Client: How does a nanobody grip a surface where helices meet loops, and where charged side chains, exposed backbone and hydrophobic groups lie side by side? My target is a Peptidase M15A C-terminal domain-containing protein.

Target sequence: MGITVKYFKREEFNCTHTNNNGMDDVFLEKLDELREACGFPFVITSGYRDPSHPNEVNKEKPGTHSQGIACDIRVRNGVERMNIVHEALKLGFGGIGVARSFVHVDNRDTTPVMWTYS

Starting nanobody: DVQLVESGGGLVQPGGSLRLSCAASGFTFSIRFMSWFRQAPGKEREFIGAIALFFGFTEYADSEKGRFTISRDNSKNTLYLQMNSLRPEDTAVYYCAAGPGFRRFRAESFDYWGQGTLVTVSS

Predicted starting complex, target first:
């Protein structure tokens, strides 16, 4: 099912390897709310990852990107990073990954977790 | 099975106070928020406020700022709505809801609903 969100086009989330798009509509709506709350434009550095994607091909279970319920959002500084993390917690995203240059958000249905990238 | 049961509704005079309770059970981790809504006759359900279950943040509708307080029992699974300075226009059926809470906390963001408790504010 295709839906229209306010701040994004689905093509922004295409798998970089296959150009396929398996993004979940509920996740995209939640991400739209996150973008509105943060108040600055998001650059999506990673969205859907086809199971054939190099980062996914050896996994026994699909990752959140392959499930279409995750994306990585570019951050240029600590203010953007803090803003995204703060608002994602308020909106109930289940997974938050913090990297130097991006924040990963996902809509997993397990106990909420946060992690860092080395 | 997820269950939500509201209580505490009744008749109250203008200017009065009332505390509503919502007993909850059977939650899964996908339920991120509990919320209060209300519905006056002939109107759509109106968001009052929500609380994040894991993190404790609260959000309120702008129209209800200052008169209503949402809280949760430390033993968990019981949500409260403290209503002060009640007015006749607060007369409505009050609903407890639970769910992921996205879409700016609209009713469709909540998968589970109680049966409601009637609050009547009248002389």
């Amino acid at each position: 099912m295709g839906i229209t969100v306010k701040y994004f086009k689905r093509e922004e989330f295409n798998c970089t390897h296959t150009n396929n798009n398996g993004m979940d509509d509920v996740f995209l709506e939640k991400l739209d709310e996150l973008r509105e709350a943060c108040g600055f434009p998001f650059v999506i550095t990673s969205g859907y990852r086809d199971p054939s994607h190099p980062n996914e091909v050896n996994k026994e279970k699909p990752g959140t990107h392959s499930q279409g319920i995750a994306c990585d959002i570019r951050v240029r500084n600590g203010v953007e990073r803090m803003n995204i993390v703060h608002e994602a917690l308020k909106l109930g995203f289940g997974g938050i990954g913090v990297a130097r240059s991006f924040v990963h958000v996902d809509n997993r249905d397990t106990t909420p977790v946060m992690w860092t990238y080395s | 099975d997820v269950q939500l049961v509201e209580s505490g509704g009744g008749l109250v005079q203008p200017g009065g106070s009332l505390r509503l309770s919502c007993a909850a059970s059977g939650f899964t981790f996908s339920i991120r928020f509990m919320s209060w809504f209300r519905q006056a006759p002939g109107k759509e359900r109106e968001f009052i406020g929500a609380i994040a279950l894991f993190f404790g943040f609260t959000e309120y509708a702008d129209s209800e700022k200052g008169r209503f307080t949402i809280s949760r029992d430390n033993s968990k699974n019981t949500l409260y709505l403290q209503m002060n300075s009640l007015r006749p226009e607060d007369t409505a059926v009050y609903y407890c809801a639970a769910g992921p809470g996205f879409r700016r906390f609209r009713a469709e963001s909540f998968d589970y609903w109680g049966q409601g408790t009637l609050v009547t504010v009248s002389s």

Consultant: It has to cover nonpolar surface while compensating any polar groups it shields from water. The structures here are computed, and every effect on binding is a judgment drawn from a model's rating of the interface, with nothing measured. Numbering is sequential along each chain, with no antibody scheme. All edits are in the binder and are made on the parent sequence, meaning the best design so far.

Client: What does p.Phe55Trp + p.Glu59Trp + p.Arg104His do?

Consultant: It comes out behind in the prediction. CDR2 gains bulky indole rings and loses an acid, while CDR3 loses a positive charge. Neither the start nor this mutant is placed reliably on the target, so contacts cannot explain the difference.

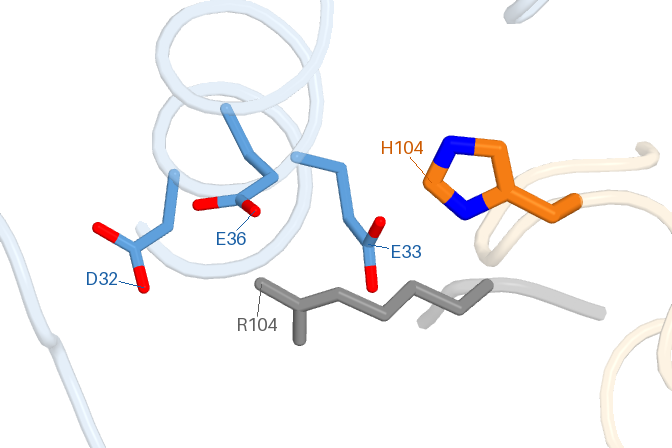
Binder edit p.Arg104His is shown with target Asp32, Glu33 and Glu36, the old side chain in gray, the new in orange and target residues in blue. Only one of the repeated predictions is pictured each time, with dashes for its possible hydrogen bonds; the text goes by what most predictions agree on, which may be fewer bonds.

Client: And p.Phe54Gly + p.Phe102Asn + p.Arg103Lys?

Consultant: The predicted effect is negative. CDR2 and CDR3 each lose an aromatic ring, while lysine preserves the charge at 103. Having less nonpolar surface to bury might matter, but the binding geometry remains uncertain.

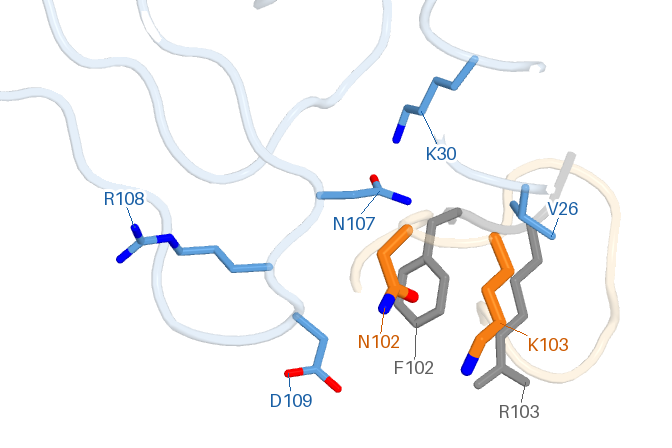
Edits p.Phe102Asn + p.Arg103Lys appear with target Val26, Lys30 and Asn107 to Asp109, the old binder overlaid on the new pose.

Client: How about p.Phe33Leu + p.Phe54Gln + p.Phe102Trp?

Consultant: That set is predicted to be harmful. It trades a CDR1 ring for a branched chain, makes CDR2 more polar and enlarges a CDR3 ring. There is no trustworthy complex to show which change matters.

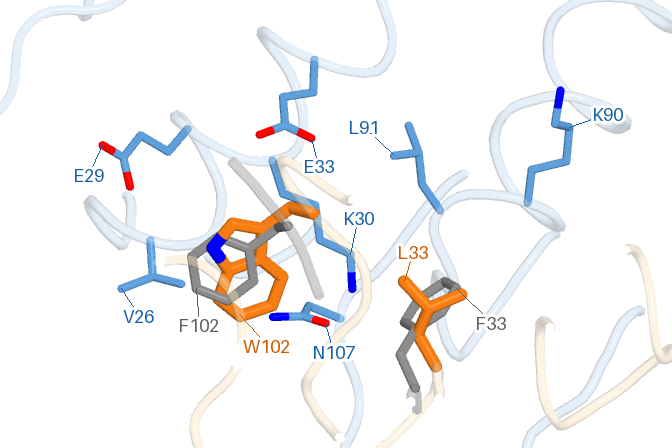
Edits p.Phe102Trp + p.Phe33Leu are drawn with target residues including Val26, Glu29, Lys90 and Leu91.

Client: What happens with p.Pro100Leu + p.Arg104Tyr?

Consultant: The modelled interaction gets weaker. Within CDR3, leucine lifts proline's backbone constraint and tyrosine replaces a cation with a neutral ring. Where either would meet the target is unresolved.

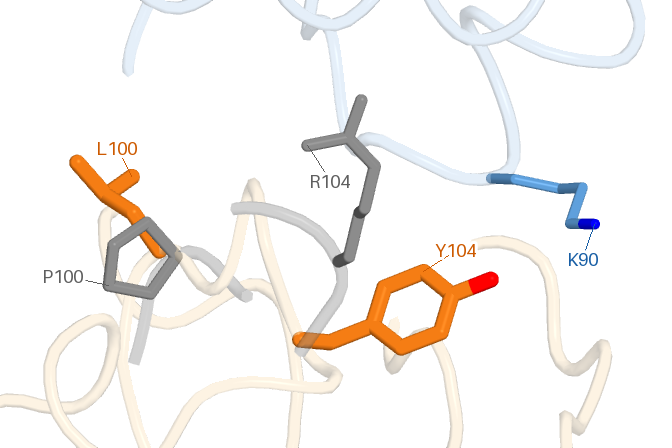
Edits p.Arg104Tyr + p.Pro100Leu appear with target Lys90, the old binder overlaid on the new pose.

Client: And p.Phe55Leu + p.Gly101His + p.Arg104His?

Consultant: This mutant falls behind in the prediction. CDR2 gives up a flat aromatic face, and histidines replace both a flexible glycine and an arginine in CDR3. I have no dependable contacts to interpret.

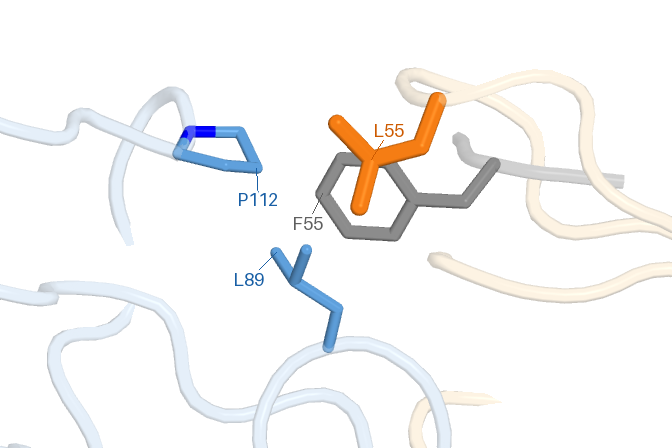
Edit p.Phe55Leu is shown with target Leu89 and Pro112.

Client: What about p.Phe55Tyr + p.Gly101Asp + p.Arg104Lys?

Consultant: It is predicted to be damaging. The CDR2 tyrosine and CDR3 lysine are conservative replacements, whereas aspartate adds negative charge and restricts the CDR3 backbone. With the binder's placement unsettled, the cause stays open.

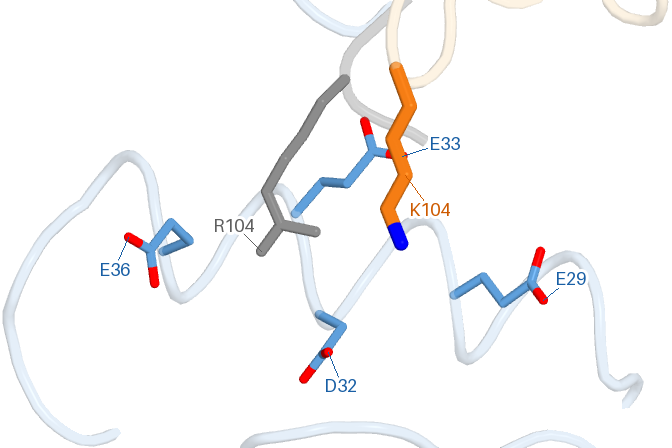
Edit p.Arg104Lys is shown with target Glu29, Asp32, Glu33 and Glu36.

Client: How does p.Phe29Tyr + p.Arg32Leu + p.Arg103Leu fare?

Consultant: Its predicted effect is negative. CDR1 gains a hydroxyl at 29, and the leucines remove charged hydrogen-bond donors from CDR1 and CDR3. These greasier loops yield no convincing binding mode.

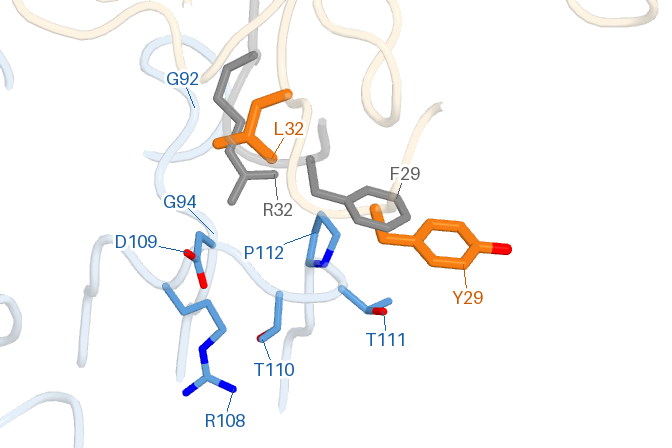
Edits p.Arg32Leu + p.Phe29Tyr appear with target Gly92, Gly94 and Arg108 to Pro112.

Client: And p.Arg32Gly + p.Gly101Ala + p.Arg103Lys?

Consultant: The modelled interaction weakens, so the start remains the parent sequence. CDR1 loses a long charged side chain, while CDR3 gains a methyl group and a shorter cation. The docking is again too uncertain to supply a reason.

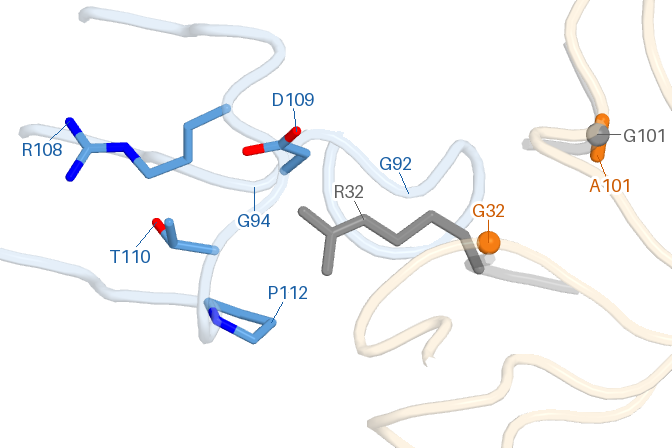
Edits p.Arg32Gly + p.Gly101Ala are drawn with target residues including Gly92, Arg108, Thr110 and Pro112.

Client: What does p.Ala52Val + p.Phe54Tyr do?

Consultant: It comes out ahead in the prediction, and both CDR2 edits are carried forward. Unlike the start, this mutant has a well-defined position on the target. Binder Tyr54 rests against target Pro112, and binder Val52 grazes target Leu89, Lys90 and Gly92. Aromatic faces pair well with proline rings, and tyrosine's hydroxyl may suit a partly exposed location, while valine adds a little nonpolar bulk. Since the edits arrive together, neither gets sole credit.

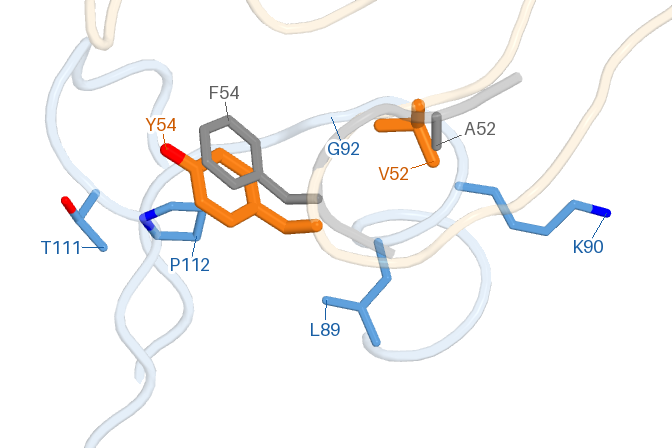
Edits p.Phe54Tyr + p.Ala52Val appear with target Leu89, Lys90, Gly92, Thr111 and Pro112.

Client: How about p.Phe29Val + p.Phe33Ser + p.Tyr54Phe?

Consultant: The predicted effect is strongly negative, and the defined pose disappears. In the parent sequence, CDR1 Phe29 lies against target Thr110 and Thr111, CDR1 Phe33 covers target Leu91, and CDR2 Tyr54 meets target Pro112. Small, polar serine is probably a poor cover for leucine, though the smaller residue at 29 and the missing hydroxyl at 54 may also contribute.

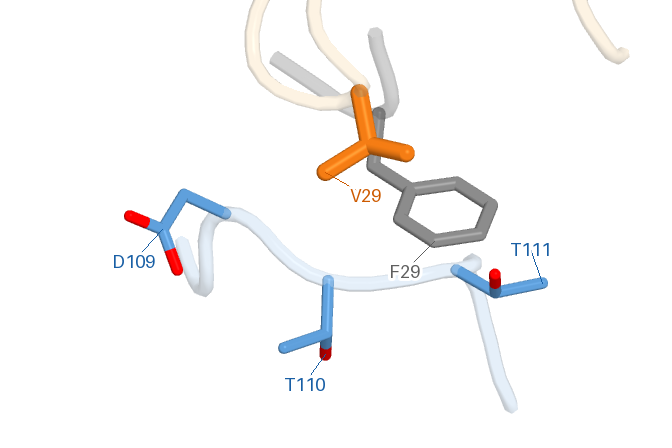
Edit p.Phe29Val is shown with target Asp109, Thr110 and Thr111.

Client: And p.Tyr54Phe + p.Phe55Met + p.Phe57Asp?

Consultant: That mutant comes out far behind in the prediction, with no reliable placement. It alters CDR2's aromatic cluster, where binder Tyr54 and Phe55 share target Pro112, Phe55 also touches target Leu89, and binder Phe57 spans target His86, Leu89 and Lys90. Burying aspartate against leucine is likely to be costly, and flexible methionine may substitute poorly for a rigid ring.

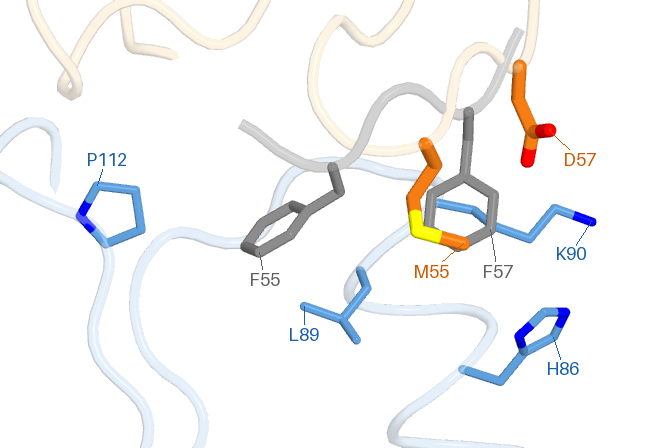
Edits p.Phe55Met + p.Phe57Asp appear with target His86, Leu89, Lys90 and Pro112.

Client: What happens with p.Arg32Phe + p.Phe55Ile?

Consultant: The modelled interaction gets much weaker, and the orientation becomes uncertain. Arg32 in the parent's CDR1 hydrogen-bonds to the backbone of target Arg108 and Thr110, which a phenylalanine side chain cannot do. In CDR2, isoleucine stays hydrophobic but may fit target Leu89 and Pro112 less well than the flat ring. Either loss could be responsible.

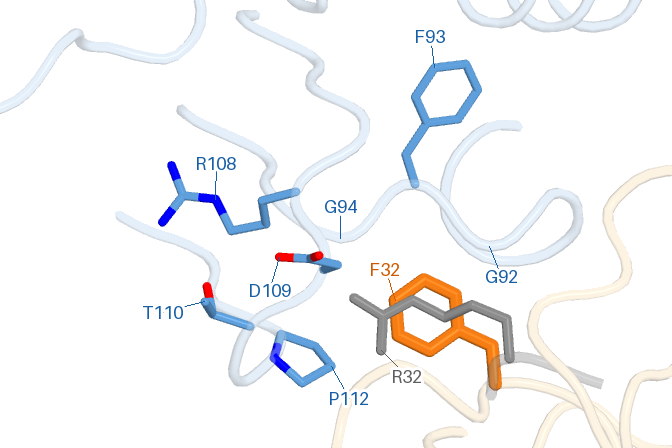
Edit p.Arg32Phe is drawn with target residues including Gly92, Arg108, Thr110 and Pro112.

Client: What about p.Ser30Tyr + p.Arg104Tyr?

Consultant: It is predicted to be very harmful, leaving no credible pose. In the parent sequence, CDR1 Ser30 only brushes target Asp109, and CDR3 Arg104 only brushes target Glu33. Such light contacts do not explain so large a drop, although crowding at 30 or lost charge attraction at 104 is possible.

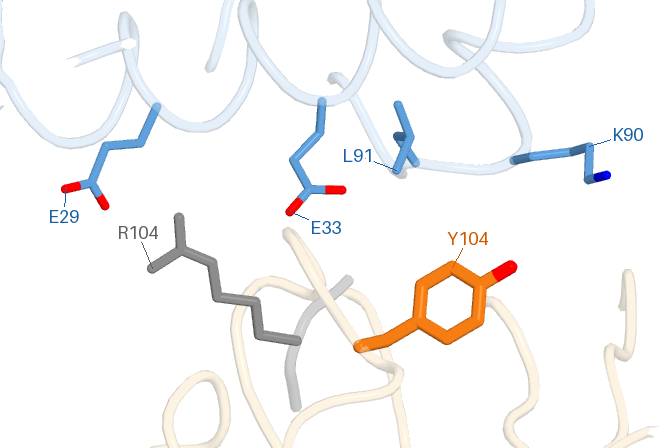
Edit p.Arg104Tyr is shown with target Glu29, Glu33, Lys90 and Leu91.

Client: And p.Phe29Leu + p.Arg32His + p.Phe55Trp?

Consultant: The predicted effect is negative, and the mutant cannot be positioned with confidence. Histidine may be too short to reach the backbone of target Arg108 and Thr110 as arginine does. Meanwhile, leucine replaces the ring lying on target Thr110 and Thr111, and tryptophan may be oversized for the space by target Leu89 and Pro112.

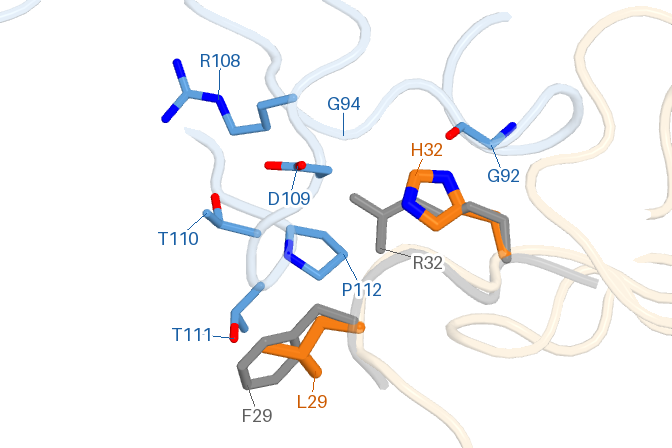
Edits p.Arg32His + p.Phe29Leu appear with target Gly92, Gly94 and Arg108 to Pro112.

Client: How does p.Phe29Pro + p.Arg32Tyr + p.Pro100Gly fare?

Consultant: It is predicted to be advantageous and becomes the parent sequence. In CDR1, Tyr32 gives up arginine's hydrogen bond to target Arg108 but keeps the one to the Thr110 backbone, and lies against target Gly92, Gly94 and Pro112. Binder Pro29 merely skims target Asp109 to Thr111, so phenylalanine's closer packing there seems dispensable. CDR3 position 100 makes no lasting contact before or after.

Elsewhere, binder Ser30 settles against target Asp109 and binder Tyr54 against target Thr111. Target Glu33 gains a salt bridge with binder Arg104 and loses a backbone hydrogen bond with binder Arg103. Stiffening CDR1 while loosening CDR3 may let the loops reseat, but the edits' contributions cannot be separated.

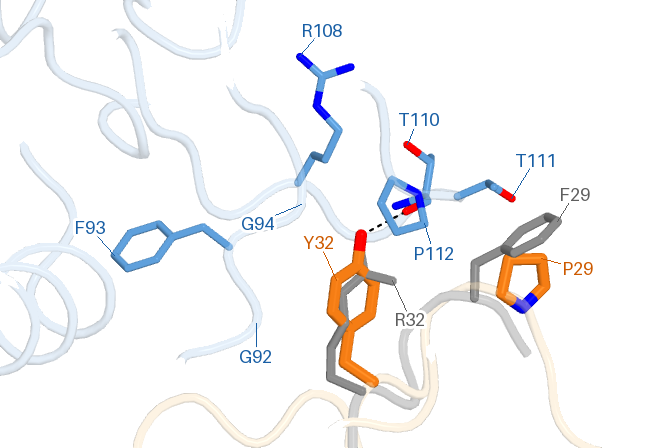
Edits p.Arg32Tyr + p.Phe29Pro appear with target Gly92 to Gly94, Arg108 and Thr110 to Pro112.

Client: And p.Tyr32Arg + p.Leu53Val + p.Phe110Trp?

Consultant: The modelled interaction gets stronger, and all three edits are kept. Binder Arg32 gives up tyrosine's packing against the target glycines but still touches Pro112, and hydrogen-bonds to the backbone of target Gly92 and Arg108 as well as Thr110. Its guanidinium group plausibly suits a cluster of carbonyls better than a hydroxyl does.

Binder Ser30 also gains a backbone-to-backbone hydrogen bond with target Asp109, and binder Val52 and Phe57 press against target Lys90 and His86, respectively. Binder Tyr54 loses its packing against target Thr111. Neither CDR2 position 53 nor CDR3 position 110 touches the target consistently, before or after, but they could contribute by shaping the loops.

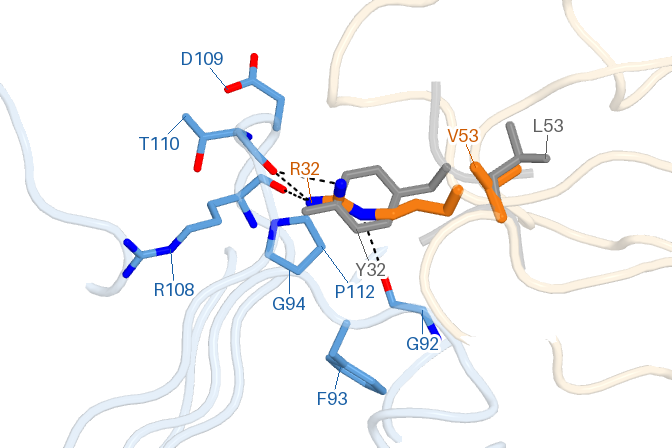
Edits p.Tyr32Arg + p.Leu53Val appear with target Gly92 to Gly94, Arg108 to Thr110 and Pro112.

Client: What does p.Tyr54Ala + p.Phe102Leu do?

Consultant: It is predicted to be highly damaging. In CDR2, alanine loses tyrosine's contact with target Pro112. In CDR3, Phe102 covers target Met1, Val26 and Glu29, whereas leucine retains only Glu29. Binder Ser30 also loses its hydrogen bond to target Asp109, and binder Phe57 its packing against target His86, suggesting that removing these rings loosens the wider interface.

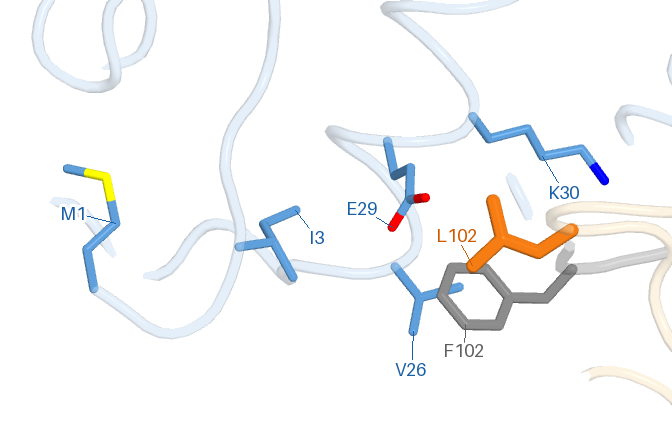
Edit p.Phe102Leu is shown with target Met1, Ile3, Val26, Glu29 and Lys30.

Client: How about p.Tyr54Phe + p.Arg104Leu + p.Ser109Gly?

Consultant: This mutant lands far behind in the prediction and has no dependable binding geometry. Leucine cannot keep the salt bridge from binder Arg104 to target Glu33, and the ring facing target Pro112 loses its hydroxyl. Binder Ser109 has no persistent target contact, though glycine could make CDR3 floppier. The lost charge pair is a plausible cause, but it is not isolated.

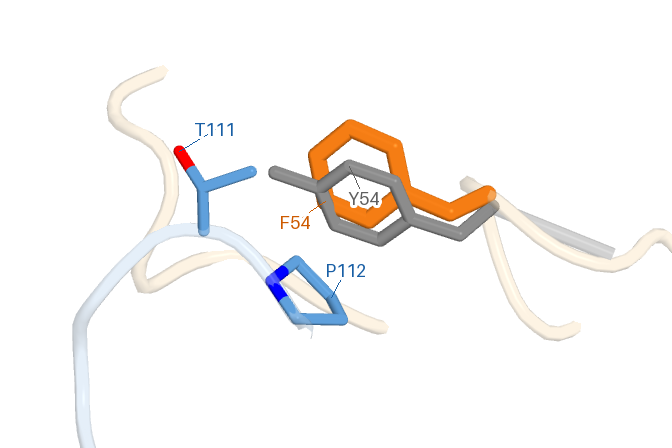
Edit p.Tyr54Phe is shown with target Thr111 and Pro112.

Client: Which design ranks highest overall?

Consultant: The one that differs from the start by p.Phe29Pro + p.Ala52Val + p.Leu53Val + p.Phe54Tyr + p.Pro100Gly + p.Phe110Trp, with position 32 back at arginine. It comes out far ahead of the start in the prediction, with a confidently modelled interface.

Its sequence is: DVQLVESGGGLVQPGGSLRLSCAASGFTPSIRFMSWFRQAPGKEREFIGAIVVYFGFTEYADSEKGRFTISRDNSKNTLYLQMNSLRPEDTAVYYCAAGGGFRRFRAESWDYWGQGTLVTVSS

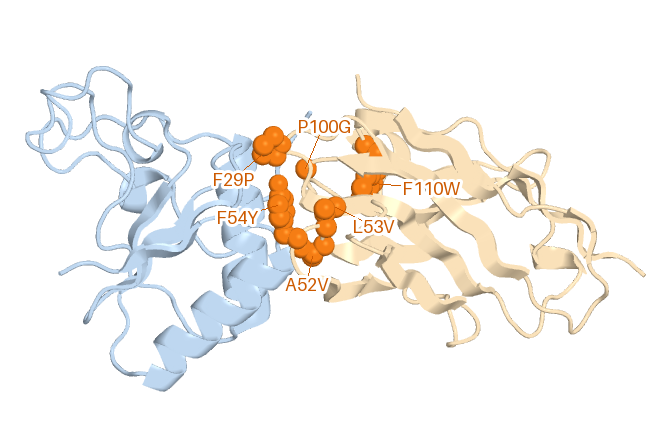
The whole final complex is shown with the target in pale blue, the binder in pale orange and side chains that differ from the start as orange spheres.

Client: So what does this target want from a binder?

Consultant: The predictions favor aromatic packing supported by well-placed arginines. In CDR1, they favor a long hydrogen-bond donor at 32: arginine reaches the backbone of target Gly92, Arg108 and Thr110, and tyrosine is also accommodated. Compact Pro29 and Ser30 sit against target Thr110 and Asp109, while binder Phe33 covers target Leu91 and Gly92.

In CDR2, they favor small, hydrophobic Val52 and the rings of Tyr54, Phe55 and Phe57, spread over target His86, Leu89, Lys90 and Pro112. In CDR3, they favor Phe102 against target Met1, Val26 and Glu29, followed by positive charges. Binder Arg103 forms a salt bridge with target Glu29 and a hydrogen bond to the target's Gly2 backbone, and binder Arg104 pairs with target Glu33.

The predictions argue against shrinking or charging those aromatic residues, removing the Tyr54 hydroxyl, putting a short or nonpolar side chain at 32, or replacing the CDR3 arginines at 103 and 104. Every mutant combines edits, so each of these single-position preferences remains an inference.